# Substitutions in an antibody Fv directed at a TfoX/Sxy family protein

The target was a TfoX/Sxy family protein from Acidimicrobiia.

Target sequence: MGEKGARTTGDAAAAAEHLVDALQSLGAVRSKKMFGGFGIFCDDVMFGLVDSAGAGFFRAADEQIADLEAKGSVGHGRMPYWSISQSELGDEDALMARASVALETARAAKKK

Starting Fv, numbered sequentially along each chain: VH: QVQLVQSGAEVKKPGASVKVSCKASGYTFTDALINWMRQAPGQGLEWMGWIFPYDNLTTYADKFQGRVTFTLDTSISTAYMELSRLRSDDTAVYYCARQDVEDDKLALDKWGQGTLVTVSS VL: DVVMTQSPLSLPVTLGQPASISCRSSQSVQDSGGYNYLHWYLQKPGQSPQLLIYLASNRAWGVPDRFSGSGSGTDFTLKISRVEAEDVGVYYCMQLMYKPDTFGQGTKLEIK

Predicted complex (target, then binder):
Amino acid sequence: MGEKGARTTGDAAAAAEHLVDALQSLGAVRSKKMFGGFGIFCDDVMFGLVDSAGAGFFRAADEQIADLEAKGSVGHGRMPYWSISQSELGDEDALMARASVALETARAAKKK
Amino acid sequence: QVQLVQSGAEVKKPGASVKVSCKASGYTFTDALINWMRQAPGQGLEWMGWIFPYDNLTTYADKFQGRVTFTLDTSISTAYMELSRLRSDDTAVYYCARQDVEDDKLALDKWGQGTLVTVSS
Amino acid sequence: DVVMTQSPLSLPVTLGQPASISCRSSQSVQDSGGYNYLHWYLQKPGQSPQLLIYLASNRAWGVPDRFSGSGSGTDFTLKISRVEAEDVGVYYCMQLMYKPDTFGQGTKLEIK
């Protein structure tokens, strides 16, 4: 049962702030309103996304997808970003490990 | 004020490649996606994918994966679509379109004029 | 792929009369926040497509108020309250909830 979206921008903003705060040890992490939610950036490299409902996603390399699916992660549907579980959000080491790989993947792609 | 101007019509033989350009003006090029669509003669619209000029993030429809490449030249605010190993059913008008990422509607609000690519032996 | 089915495919209309176009998706294009990721475009003869309606029901900038969109989930309708000569062209619905983005087959509106 999903809630109707009258308050989704507020939920998305709170989720983005939480993610930015949790990831400060990666570097200059910030959010920007994008894609109907928020993009999550480090040093002007986008590596994460919070959708309009407040669900968080990290950039994933193709090699990660099978493992992420096995753990119950779902794809964003339109972008190569894969969902962050509530258990990951509560486990600082797990969250940071995923975020580091996402940032590395995104940096490689932007470098081209 | 926003404008997308595409390169001119192309005639190609099967097996060749084509590269269509899309020059953007009237907005900050890195602030929006560039989507690519095509429309075969007398047919409907088909989405091919998009590129985000901010970070070169690309998404291709699976049907075109391996044959299509989106590239950019940000110094001249231009996106490119290259389609390889052309066959006669690739004959179509190819469109670029802007998708503003800063509003939550994600609409294709400005389209290029289209580029006819004809593939014939 | 999400299949978008339009009806009718050919729509002859007398000037000044109403017109109605149906678009149905093979799976829901509504997100958990209640937003329907469904747009309508008009392609006038010899022109590029132009945006008419975004997110099922919102008129794009400059679109006359005789155009309206409605529907949710899988079932959407575009209505023109009084058809004018400039409304001639092919109407497309488009979903962008799931990759690949897909269009309906088009509805050709003609003045009879």

All structures and binding changes were computed rather than measured, reflecting how a predictive model rated each variant's interface.

## 1. VH E102→D, VH D104→G and VL D31→Y

Taking on VH E102→D, VH D104→G and VL D31→Y brought a predicted loss of binding relative to the starting design, the first incumbent. VH D102 kept the salt bridge to target K32, but VH G104 largely lost contact with target G36, and the hydrogen bond from VL position 31 moved from target S52 to D51. The pose also shifted, and no single substitution could be blamed.

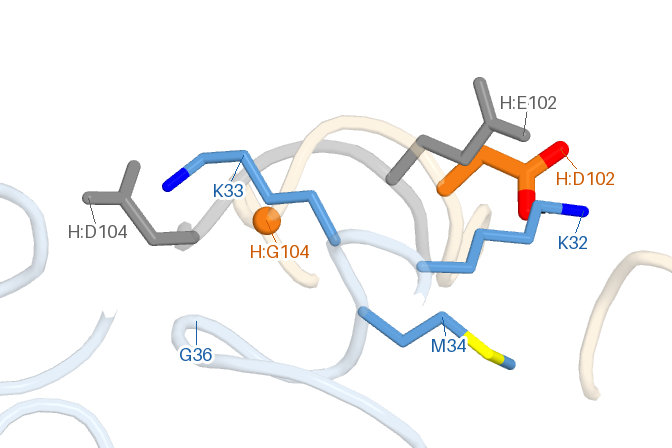
VH E102→D and D104→G beside target K32, K33, M34 and G36, with old side chains gray, new ones orange and target residues blue. These views use one predicted model apiece and draw its polar contacts as dashes; only those that persist from model to model count as bonds in the text.

## 2. VH Y54→F

Given VH Y54→F, the candidate was expected to equal the incumbent in binding. Phenylalanine still lay against target F41 and D44 but lacked the hydrogen bond to the D44 backbone, suggesting that the hydroxyl contributed little. The incumbent stood.

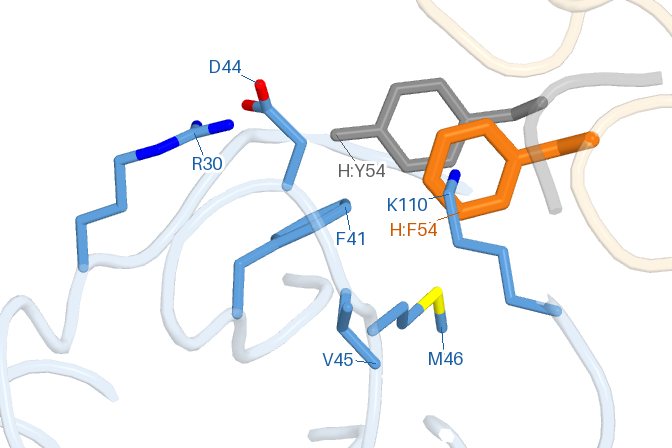
VH Y54→F with target F41, D44 and their neighbors.

## 3. VL D101→E

VL D101→E was likely neutral for binding and was not kept. Aspartate had formed a salt bridge with target R78, whereas the longer glutamate found no lasting partner, so this particular bridge appeared dispensable.

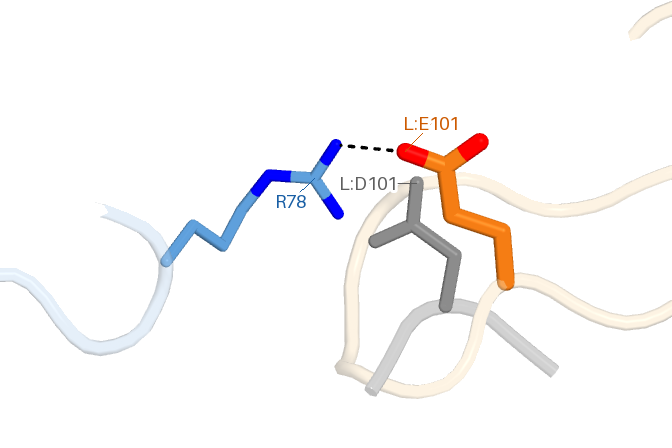
VL D101→E beside target R78.

## 4. VH D104→Q

Set side by side, the VH D104→Q candidate and the incumbent were predicted to bind alike. Glutamine preserved the contact with target G36 and added a hydrogen bond to its backbone, while VH N56 gained one to the target K112 backbone. These bonds brought no evident benefit, and aspartate stayed.

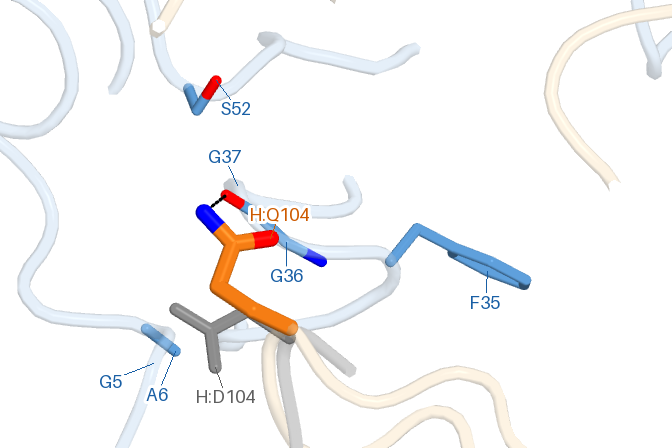
VH D104→Q near target F35, G36 and G37.

## 5. VH Y54→F, VH D55→G and VL S32→L

Assessed against the incumbent, the candidate with VH Y54→F, VH D55→G and VL S32→L was judged far worse in predicted binding. It could not be placed reliably on the target. VH D55 had rested against target K110, and VL S32 had grazed the target's N-terminus and A53. Since VH Y54→F alone was tolerated, suspicion fell on the other substitutions or the combination.

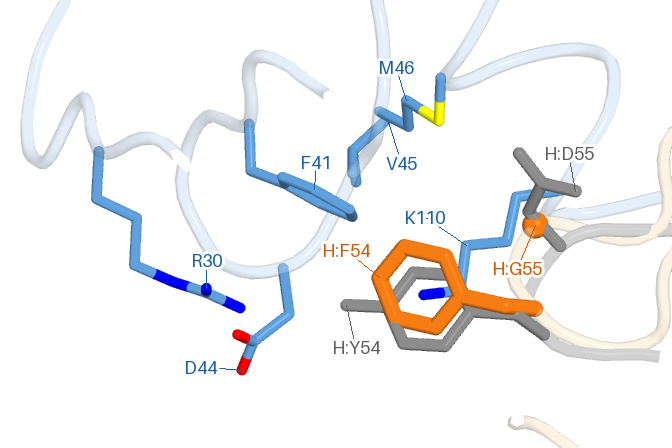
VH Y54→F and D55→G, laid onto the incumbent's pose, near target F41, D44 and K110.

## 6. VH Y54→Q and VL K99→E

Computed affinity following VH Y54→Q and VL K99→E turned out lower, and the pose was uncertain. The first substitution removed the ring that met target F41 and D44; the second reversed the charge of a residue whose backbone had hydrogen-bonded to that of target G77. Either could have been responsible.

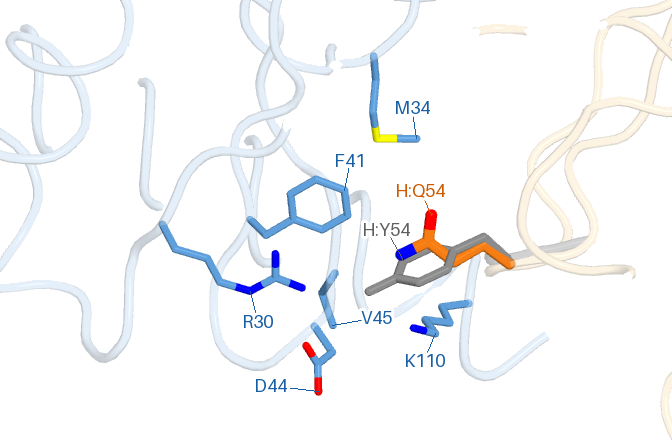
VH Y54→Q, superimposed on the incumbent's pose, near target M34, F41 and D44.

## 7. VL D31→T

Introducing VL D31→T produced no change in modelled binding. Threonine lost the hydrogen bond to target S52 and made no stable replacement, implying that the bond mattered little in this design. The incumbent was retained.

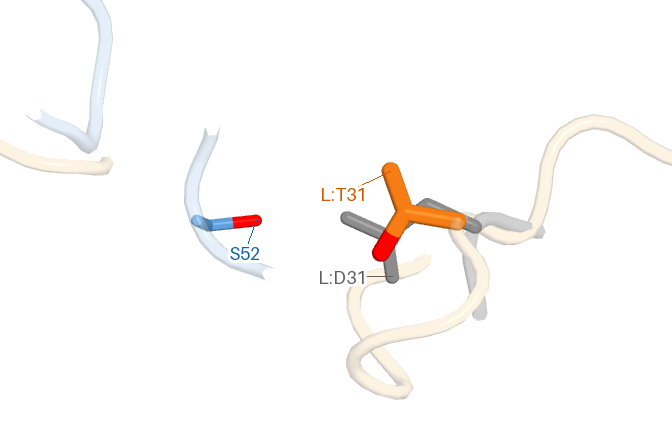
VL D31→T beside target S52.

## 8. VH V101→I

With VH V101→I, the candidate was expected to match the incumbent, which remained in place. Isoleucine, like valine, lay against target F35 and shared a main-chain hydrogen bond with it, so either branched hydrophobic residue seemed adequate. Target R78 gained contact with VH W50 but lost its hydrogen bond to the VL L96 backbone.

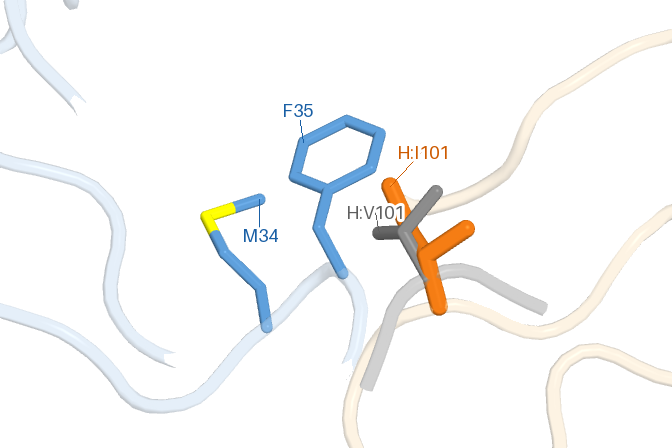
VH V101→I with target M34 and F35.

## 9. VH D103→Y and VL Y35→A

The pairing of VH D103→Y and VL Y35→A was likely a setback for binding. VH D103 had only brushed target G36, as VL Y35 had target G5 and T8. The candidate yielded no trustworthy pose, and those faint contacts did not explain the decline.

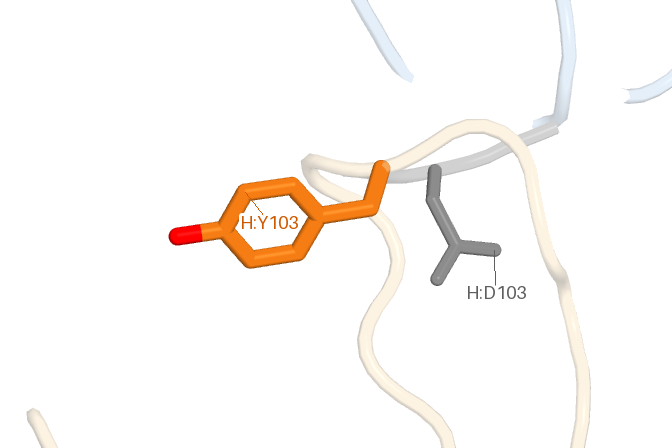
VH D103→Y, with no target residue near enough to draw.

## 10. VH L33→Y and VL L96→F

Compared with the incumbent, the candidate bearing VH L33→Y and VL L96→F was predicted to bind far more weakly. VH L33 had sat against target F35, while VL L96 had met target R78 through packing and a backbone hydrogen bond. Bulkier rings may have crowded either site, although no dependable pose emerged to show this.

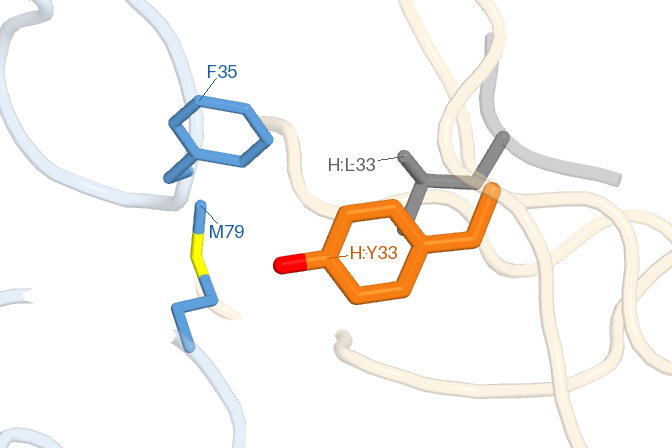
VH L33→Y beside target F35 and M79.

## 11. VH F52→N

When VH F52→N was evaluated against the incumbent, its computed binding was far worse. Phenylalanine had nestled against target M34 and F35; with asparagine, the model settled on no clear arrangement. A small polar amide probably could not replace a ring on this hydrophobic surface.

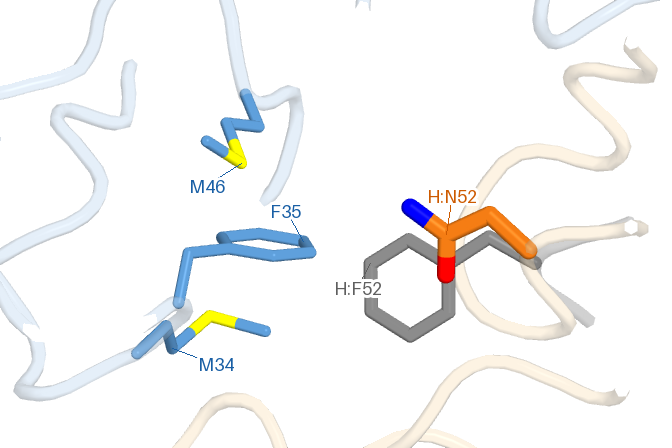
VH F52→N with target M34, F35 and M46.

## 12. VL S32→P and VL P100→S

Predicted affinity after VL S32→P and VL P100→S came out higher, and this candidate became the incumbent. VL P32 only skimmed target D51 and A53, remaining peripheral like serine, and neither residue at VL position 100 held a target contact. The VL Y98 backbone, however, gained a hydrogen bond to target R78. Because proline restricts the backbone, altered loop geometry was a plausible cause, though neither substitution was isolated.

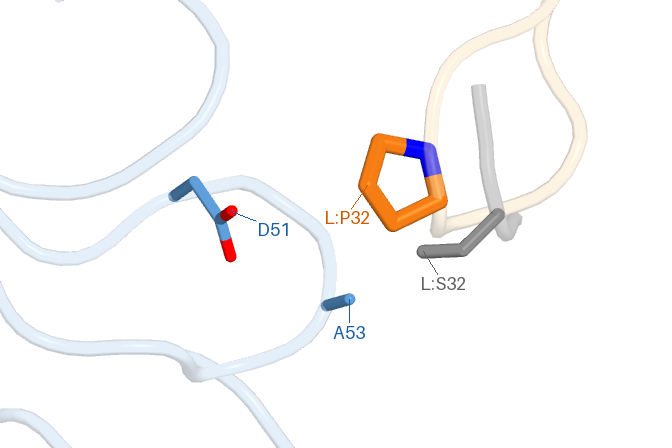
VL S32→P near target D51 and A53.

## 13. VH F52→Y and VH N56→S

Adding VH F52→Y and VH N56→S to the new incumbent resulted in a large predicted loss of binding. Tyrosine kept contact with target F35 but not M34, and serine gave up faint contacts with the target's C-terminus. The pose moved, and VH Y54 parted from target F41. The added hydroxyl may have suited the hydrophobic site poorly, echoing asparagine, but VH N56→S could also have contributed.

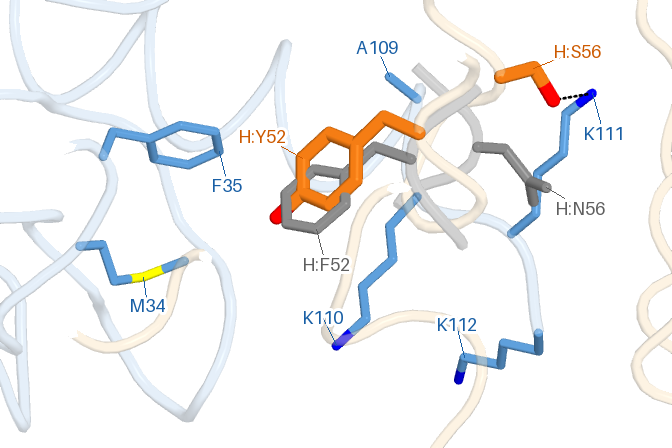
VH F52→Y and N56→S with target M34, F35 and A109 through K112.

## 14. VL Y35→R

Given VL Y35→R, the candidate was expected to fall short of the incumbent. Tyrosine had by now come to rest against target R7, whereas arginine contacted target G36 and hydrogen-bonded to its backbone. Meanwhile, VH L33 lost target F35 and VH F52 lost target M34. A positive charge near target R7 was perhaps unfavorable, and the new bond apparently did not offset the lost packing.

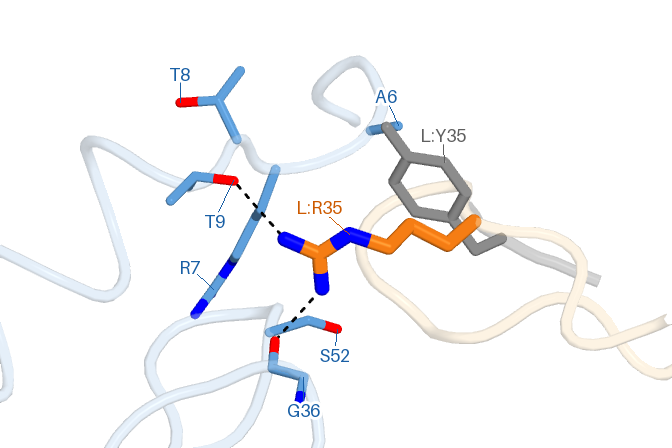
VL Y35→R among target A6, R7, G36 and S52.

## 15. VL L96→D

VL L96→D was a probable step backward in modelled binding. Its backbone hydrogen bond to target R78 persisted, but aspartate formed no salt bridge there. VH Q99 gained a hydrogen bond to target R78 and VH Y54 engaged target V45, yet VH L33 again lost target F35, which may have outweighed those gains.

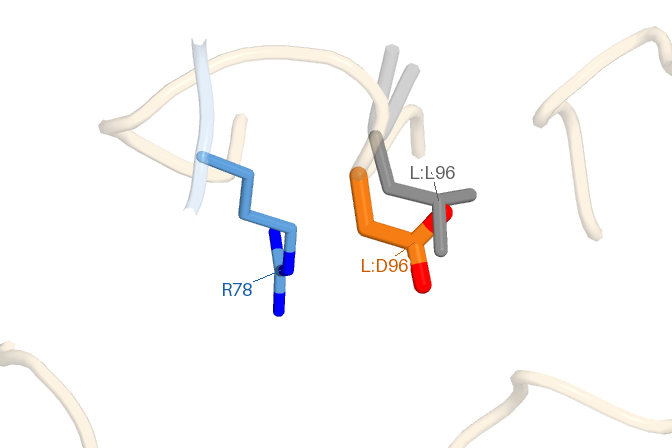
VL L96→D beside target R78.

## 16. VL Y37→L, VL M97→L and VL D101→Q

The candidate combining VL Y37→L, VL M97→L and VL D101→Q was predicted to bind more tightly than the incumbent, and replaced it. VL position 37 lost a slight contact with target G36, position 97 still grazed target R78, and position 101 surrendered its salt bridge to that arginine. The bond from VL Y98 also disappeared, while hydrogen bonds appeared from the VH Y54 backbone to target K110 and from VH N56 to the target K112 backbone. The substituted residues' own contacts did not explain the gain.

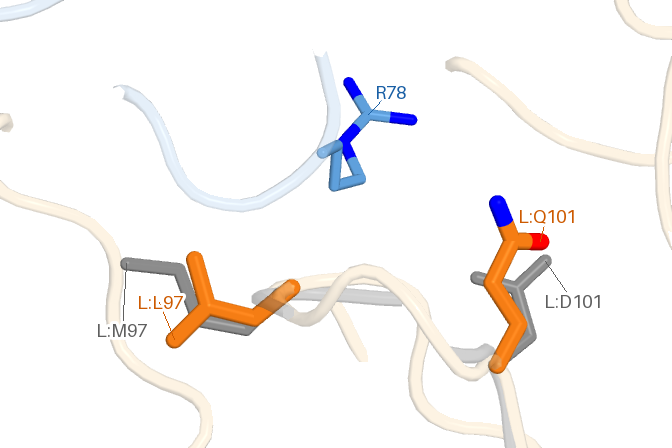
VL M97→L and D101→Q around target R78.

## 17. VH Q99→E

Weighed against that incumbent, the VH Q99→E candidate was judged better in predicted binding and was adopted. Glutamine had made no persistent target contact, whereas the similarly sized glutamate formed a salt bridge with target R78. It plausibly supplied the countercharge missing since VL D101→Q. VH V101 also gained packing with target M34, as did VL L96 with target R78, while VH L57 lost target M79.

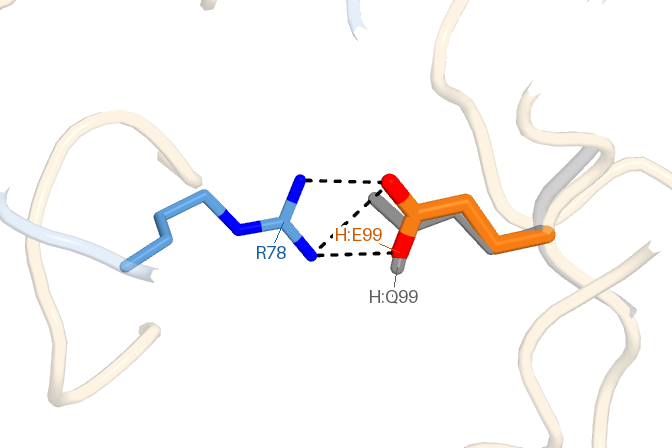
VH Q99→E beside target R78.

## The resulting design and the target's preferences

Candidate 17 was the best overall and was predicted to bind far better than the starting Fv. It carried VH Q99→E with VL S32→P, Y37→L, M97→L, P100→S and D101→Q.

Final sequence: VH: QVQLVQSGAEVKKPGASVKVSCKASGYTFTDALINWMRQAPGQGLEWMGWIFPYDNLTTYADKFQGRVTFTLDTSISTAYMELSRLRSDDTAVYYCAREDVEDDKLALDKWGQGTLVTVSS VL: DVVMTQSPLSLPVTLGQPASISCRSSQSVQDPGGYNLLHWYLQKPGQSPQLLIYLASNRAWGVPDRFSGSGSGTDFTLKISRVEAEDVGVYYCMQLLYKSQTFGQGTKLEIK

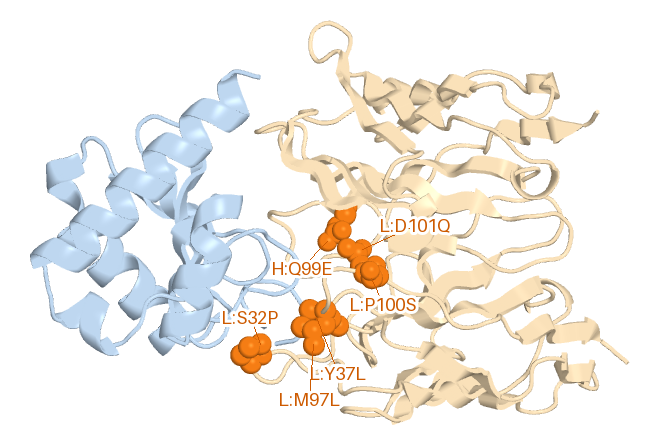
The final complex, with the target pale blue, the binder pale orange and side chains differing from the start as orange spheres.

The predictions favored a close hydrophobic fit around target M34 and F35, supplied in the confidently modelled final interface by VH L33, F52, V101 and L106. Phenylalanine was preferred at VH 52, while VH 101 accepted valine or isoleucine. Either tyrosine or phenylalanine served at VH 54 against target F41, and VH W50 and L57 covered target M79 and P80.

Around this patch, the favored design met basic target residues with acids: VH E99 paired with R78, VH E102 with K32, VH D55 with R59, and VL D31 with R7. Only VH E99 had its benefit isolated. The predictions also preferred tyrosine at VL 35, against target R7, and leucine at VL 96, against target R78.

They disfavored a small polar residue at VH 52, arginine at VL 35, aspartate at VL 96, and larger rings introduced together at VH 33 and VL 96. Extra hydrogen bonds were no assurance of better predicted binding, particularly when packing around target M34 and F35 was lost.